Mutations in a minibinder against SdhE

The target was the FAD assembly factor SdhE from Alphaproteobacteria. Its site was a mostly helical surface where aromatic side chains lay among lysines, arginines and aspartates.

Target sequence: MLNNLETRRKRLKFRAWRRGFREADLILGPFVDLHAQDFDAVQLDELEALLEFPDQDLYEWIVEKTVEPPEASGEILQQIRAFRDQVYMNLGEDHGG

Starting minibinder, 93 residues: SEKARMFRETAIFALNLIAEVIARAAGDQGALALVEKTKRALEKGEATKALKNEAVAKFRRVAKRIKSKEDRGDLEEEADMLEEAIQLLLDLQ

This is the structural model for those sequences.
């Protein structure tokens, strides 16, 4: 039998990276790569639910352009935003490529 | 690129799981050889749409012969993931 948690983590990594916006490549994908391996089943449930939202919504909530609805709010989104802050600090925001 | 590396790693992970299910539930040596051929192509950056289609089709045919509903579903799910990951990798090229 395939490992349910390991398989779930792998699928969530793929879903984080396959998104259609730049912040997925810079923030969401790397966040999931680094942190999902340490998530328990409840945390994986929350991440999985968050990744069900459309790209535009997820982008706007990660960069805090709009306020997320209650069903997207929680510890995982807050952790993603904390990771975003580290990424922006390391890149020197607006230092475009 | 980081994205290409992730898609390649996802495809290889799916192939490893496919091999595990096939070895356990079917013993199809041709399918196991195709797993290895596909892994090598991915590692060398030489995977093609034709190889993807051949491999995925073979794995889906093997799945239809597996008696265990659970093992059959696992193989089908990993074949689907393999197909998507390789296609996304090819789209980046």
């Amino acid at each position: 039998m395939l490992n349910n948690l390991e398989t779930r983590r792998k699928r969530l990594k793929f879903r984080a990276w396959r998104r259609g916006f730049r912040e997925a490549d810079l923030i969401l994908g790397p966040f999931v790569d680094l942190h999902a391996q340490d998530f328990d089943a409840v945390q994986l449930d929350e991440l999985e639910a968050l990744l069900e939202f459309p790209d535009q919504d997820l982008y706007e909530w990660i960069v805090e352009k709009t306020v997320e609805p209650p069903e997207a709010s929680g510890e995982i989104l807050q952790q993603i935003r904390a990771f975003r802050d580290q990424v922006y600090m390391n890149l020197g925001e607006d230092h475009g490529g | 690129s980081e994205k290409a590396r992730m898609f390649r790693e996802t495809a290889i992970f799916a192939l490893n799981l496919i091999a595990e299910v096939i070895a356990r539930a079917a013993g199809d040596q041709g399918a196991l050889a195709l797993v290895e051929k596909t892994k090598r192509a991915l590692e060398k950056g030489e995977a093609t749409k034709a190889l993807k289609n051949e491999a995925v089709a073979k794995f889906r045919r093997v799945a239809k012969r597996i008696k265990s509903k659970e093992d059959r579903g696992d193989l089908e799910e990993e074949a689907d993931m393999l197909e998507e990951a390789i296609q996304l990798l090819l789209d980046l090229q």

All structures and effects on binding were computed rather than measured, and may be mistaken.

Binder helices 1 and 4 faced the site, with F7 lying against target F14, W17 and R18. Each step made one mutation in the binder and was compared with the reference, the best design up to that point.

1. L88F came out behind the starting design in the prediction. On helix 4, leucine had rested against target F14 and R18, whereas the phenylalanine variant could not be placed reliably. The ring may have been too bulky for that space.

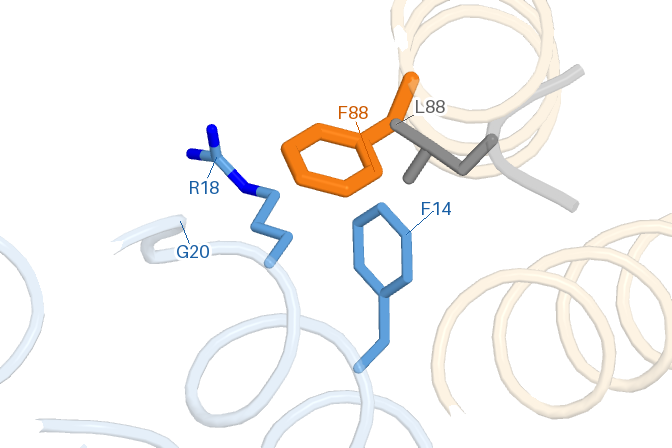
L88F near target F14, R18 and G20, with the old side chain gray, the new one orange and target residues blue. Here and below, any dashes link polar atoms that lie close in one sampled model; some don't hold up in repeat predictions, and the text doesn't count them.

2. L17W also fell behind. The helix 1 leucine had touched L2 in a target loop, and with tryptophan the binding arrangement became uncertain. This small hydrophobic contact perhaps could not accommodate an indole ring.

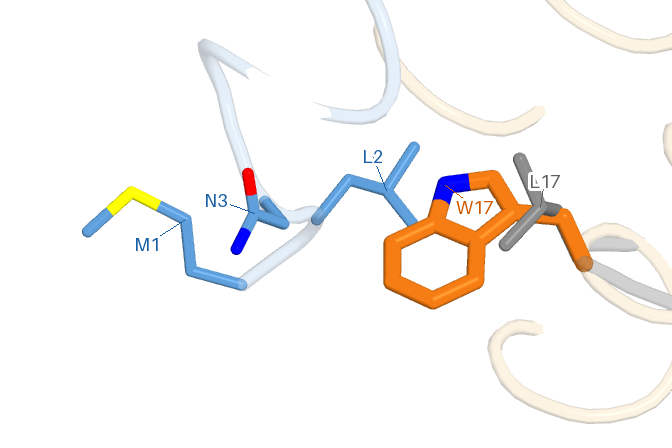
L17W laid onto the reference pose, beside target M1, L2 and N3.

3. E2D trailed the reference in the prediction. E2, on helix 1, had sat near the like charge of target D33. Aspartate shortened the side chain without removing that charge, though this did not explain why no dependable complex emerged.

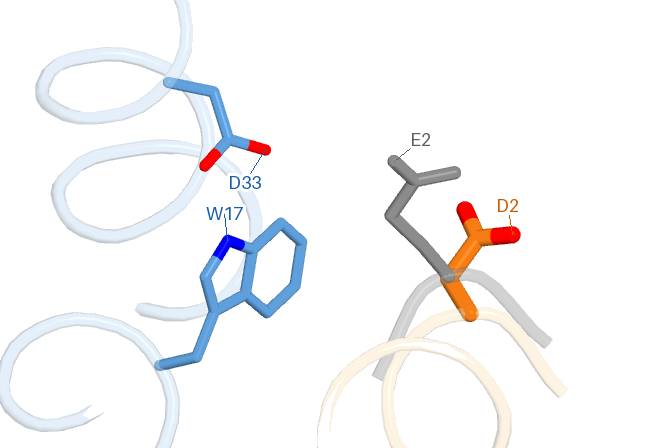
E2D with target W17 and D33.

4. The prediction put K3N behind. On helix 1, lysine had lain against target W17 and D25, forming a salt bridge with D25 and a hydrogen bond to the target backbone at R19. The variant lacked a reliable pose, plausibly because short, neutral asparagine offered neither the reach nor the charge.

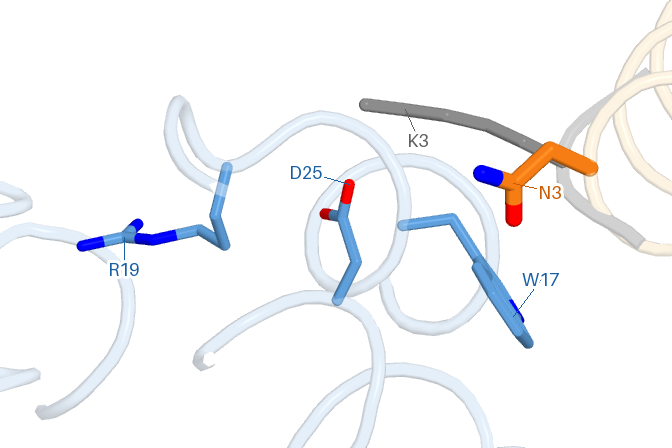
K3N with target W17, R19 and D25.

5. E84R came out behind. The helix 4 glutamate had contacted target F14 and paired with target R18. Reversing its charge probably turned attraction into repulsion, and the binder's position was left in doubt.

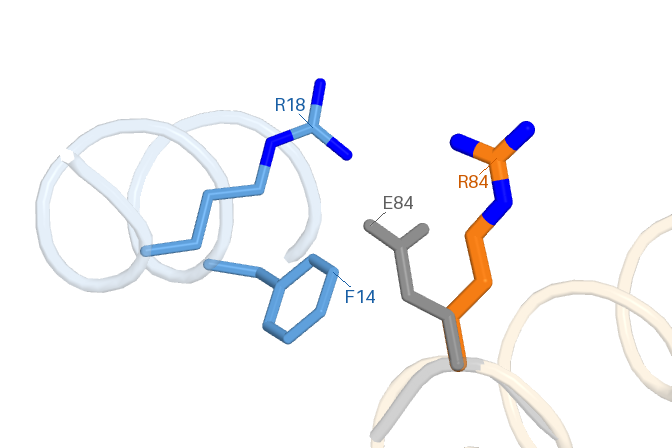
E84R laid onto the reference pose, beside target F14 and R18.

6. K3F finished behind the reference, with no trustworthy placement. An aromatic ring could in principle pack against target W17, but it could not replace lysine's salt bridge to target D25 or its hydrogen bond.

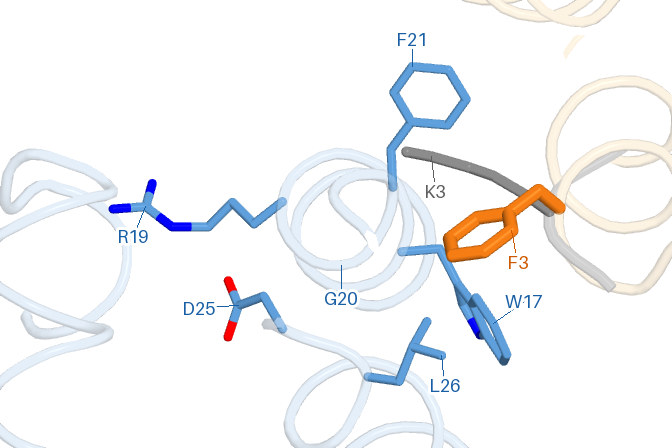
K3F among target W17, R19, G20, F21, D25 and L26.

7. K3E likewise fell behind in the prediction and gave no convincing complex. It put an acid where lysine had paired with target D25. Together with the asparagine and phenylalanine variants, this suggested that position 3 needed a positive charge.

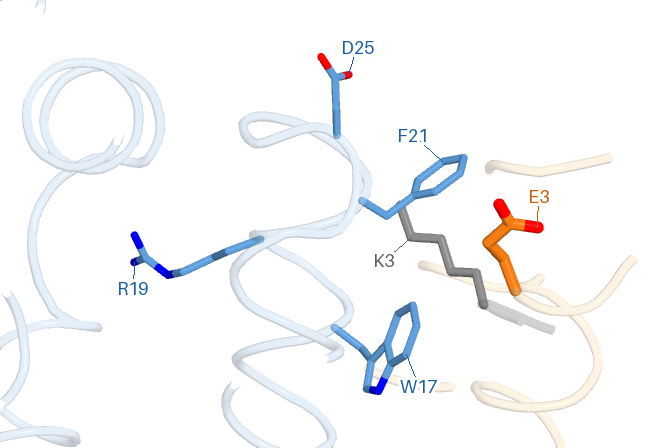
K3E with target W17, R19, F21 and D25.

8. E2M came out about level with the reference. Methionine removed the like charge near target D33 and leaned on target W17, while binder M6 gained a contact with target K13. These seemingly helpful changes brought no clear predicted benefit, and the mutation was not kept.

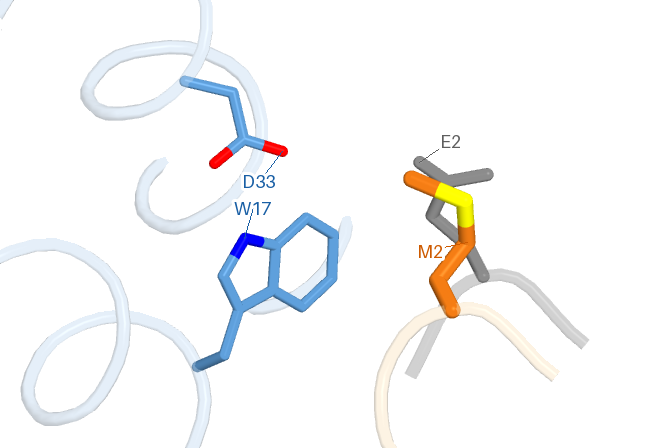
E2M with target W17 and D33.

9. With E9M, the design dropped behind. E9, on helix 1, had made no persistent contact with the target, yet the methionine variant could not be positioned with confidence. The contacts did not explain this result.

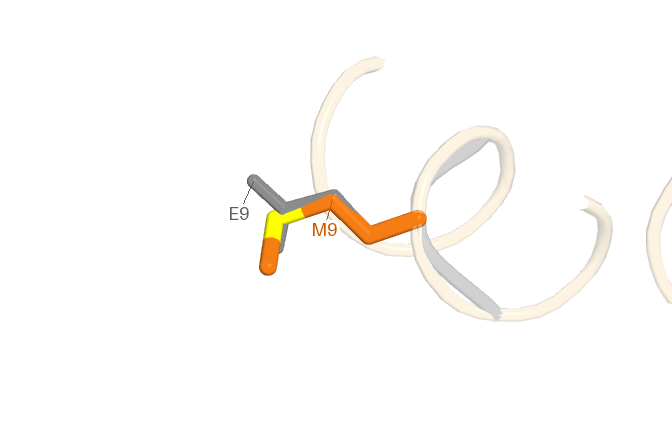
E9M laid onto the reference pose, with no target residue close enough to draw.

10. A14R placed behind in the prediction. The helix 1 alanine had no regular target partner, and arginine left the pose uncertain. A long, positive side chain may have been crowded or repelled near target K10 and R11.

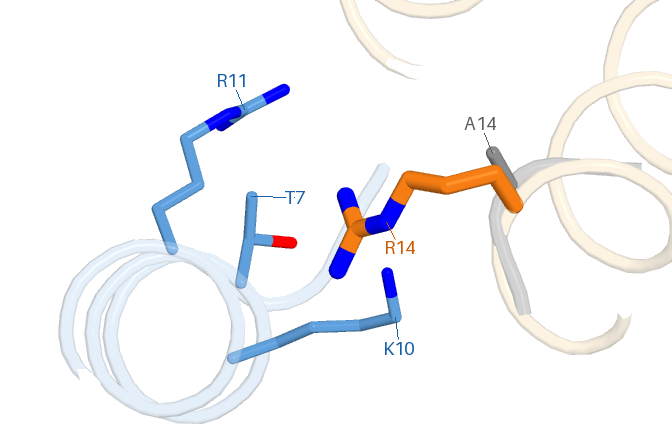
A14R laid onto the reference pose, near target T7, K10 and R11.

11. L88A came out ahead in the prediction and became the reference. Alanine kept leucine's contacts with target F14 and R18. The salt bridge to target R18 passed from binder E84 to D91, and binder E9 gained one with target K10. Given the result with phenylalanine, a smaller side chain here may have let helix 4 settle more comfortably.

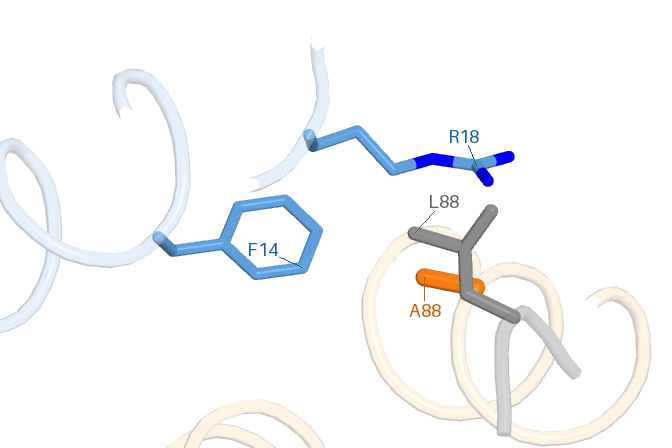
L88A with target F14 and R18.

12. M6V, added to L88A, moved ahead and was carried forward. Methionine on helix 1 had touched target K13 and W17 in the reference, and valine did the same, although the bridge from binder E9 to target K10 disappeared. Compact, branched valine perhaps supplied that packing with less flexibility to lose.

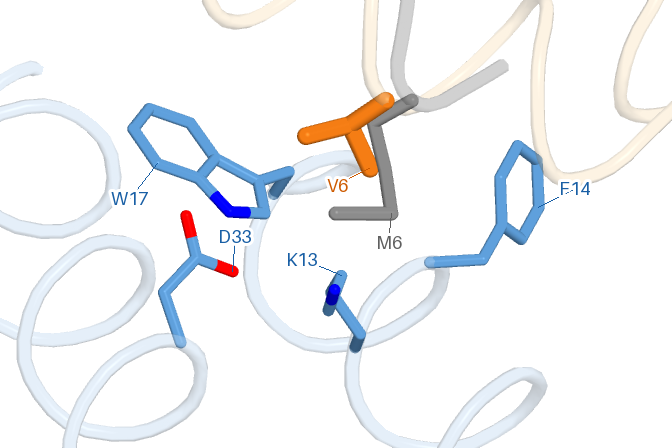
M6V with target K13, F14, W17 and D33.

13. V6F came out far behind the new reference. Valine's packing against target K13 and W17 gave way to an unreliable complex. Since valine had also beaten methionine, the space appeared to suit a compact hydrophobic group.

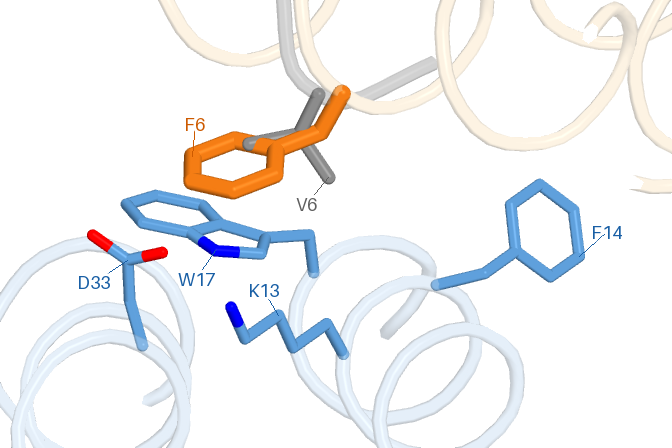
V6F with target K13, F14, W17 and D33.

14. The prediction left E78H far behind, without a credible pose. E78, on helix 4, only grazed target R11 in the reference, though the two had formed a salt bridge in the starting design. Losing a negative charge near this basic surface may have mattered, but so slight a contact did not account for the size of the drop.

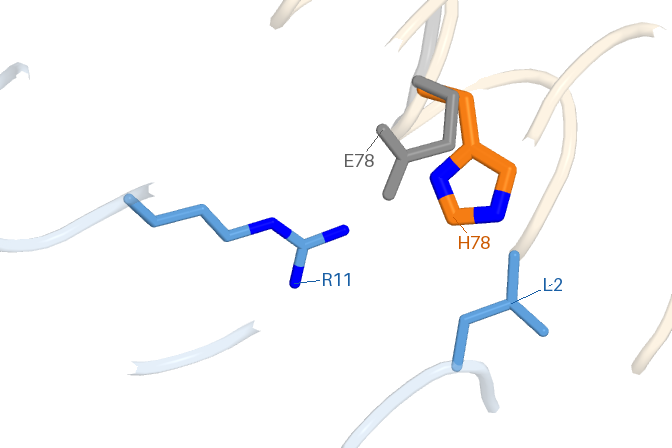
E78H laid onto the reference pose, near target L2 and R11.

15. E9N fell far behind, and its placement was uncertain. As when methionine was tried, E9 had no lasting target contact to lose. Its bridge to target K10 in step 11 hinted at a useful attraction that neither neutral replacement could supply.

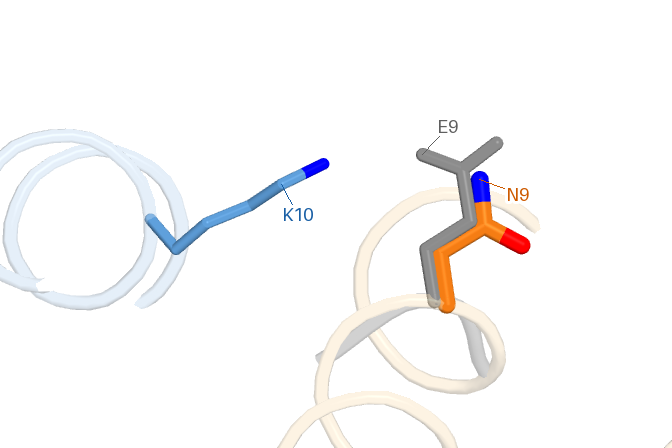
E9N laid onto the reference pose, near target K10.

16. M81W pulled ahead in the prediction and joined M6V/L88A in the reference. On helix 4, methionine had lain against target R11 and F14; tryptophan kept both and also reached target R15. Its broad ring probably suited the aromatic and arginine side chains there. Elsewhere, binder R5 gained a salt bridge with target D33.

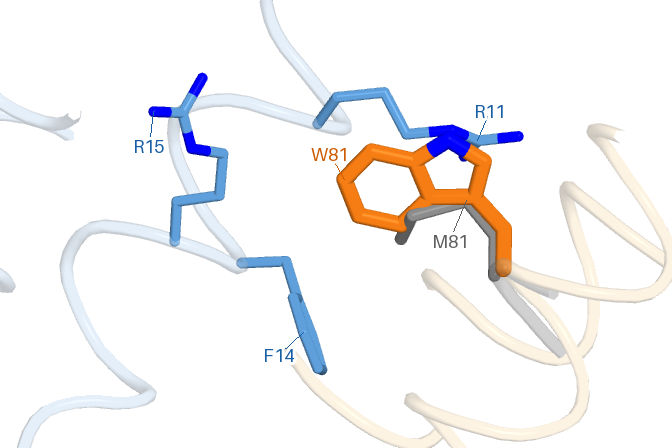
M81W with target R11, F14 and R15.

17. K3R came out behind. Arginine preserved the contact with target W17 and the salt bridge to target D25, and made hydrogen bonds to the target backbone at W17 and R19. It lacked lysine's packing against D25, however, so shape may have mattered as well as charge.

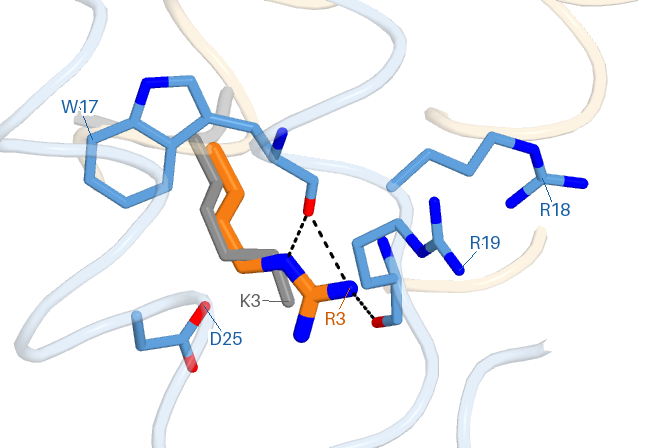
K3R with target W17, R18, R19 and D25.

The best design overall was M6V/M81W/L88A, which came out far ahead of the start in the prediction and had a confidently modelled interface.

Final sequence: SEKARVFRETAIFALNLIAEVIARAAGDQGALALVEKTKRALEKGEATKALKNEAVAKFRRVAKRIKSKEDRGDLEEEADWLEEAIQALLDLQ

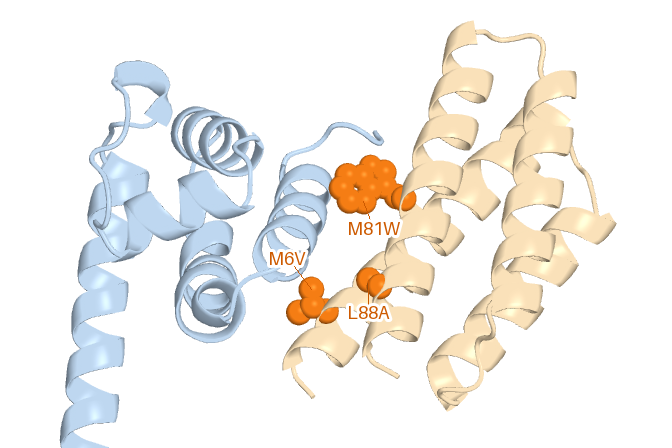
The final complex, with the target pale blue, the binder pale orange and the M6V/M81W/L88A side chains as orange spheres.

The predictions favored a binder that covered target F14 and W17 with hydrophobic side chains of suitable size: compact valine at position 6, broad tryptophan at 81 and small alanine at 88. Binder F7 and T10 shared in that packing, and F13 lay against target T7 and K10, although none of the three was varied.

Around this patch, the predictions favored complementary charges: lysine specifically at position 3, facing target D25, and glutamates at 78 and 84, near target R11 and R18. Binder E9 was also worth keeping despite lacking a steady contact, while R5 and D91 made salt bridges whose value was untested. The changes to avoid were large aromatic rings at binder positions 6, 17 and 88, arginine at 14, aspartate at 2, replacement of K3, and loss of the negative charge at 9, 78 or 84.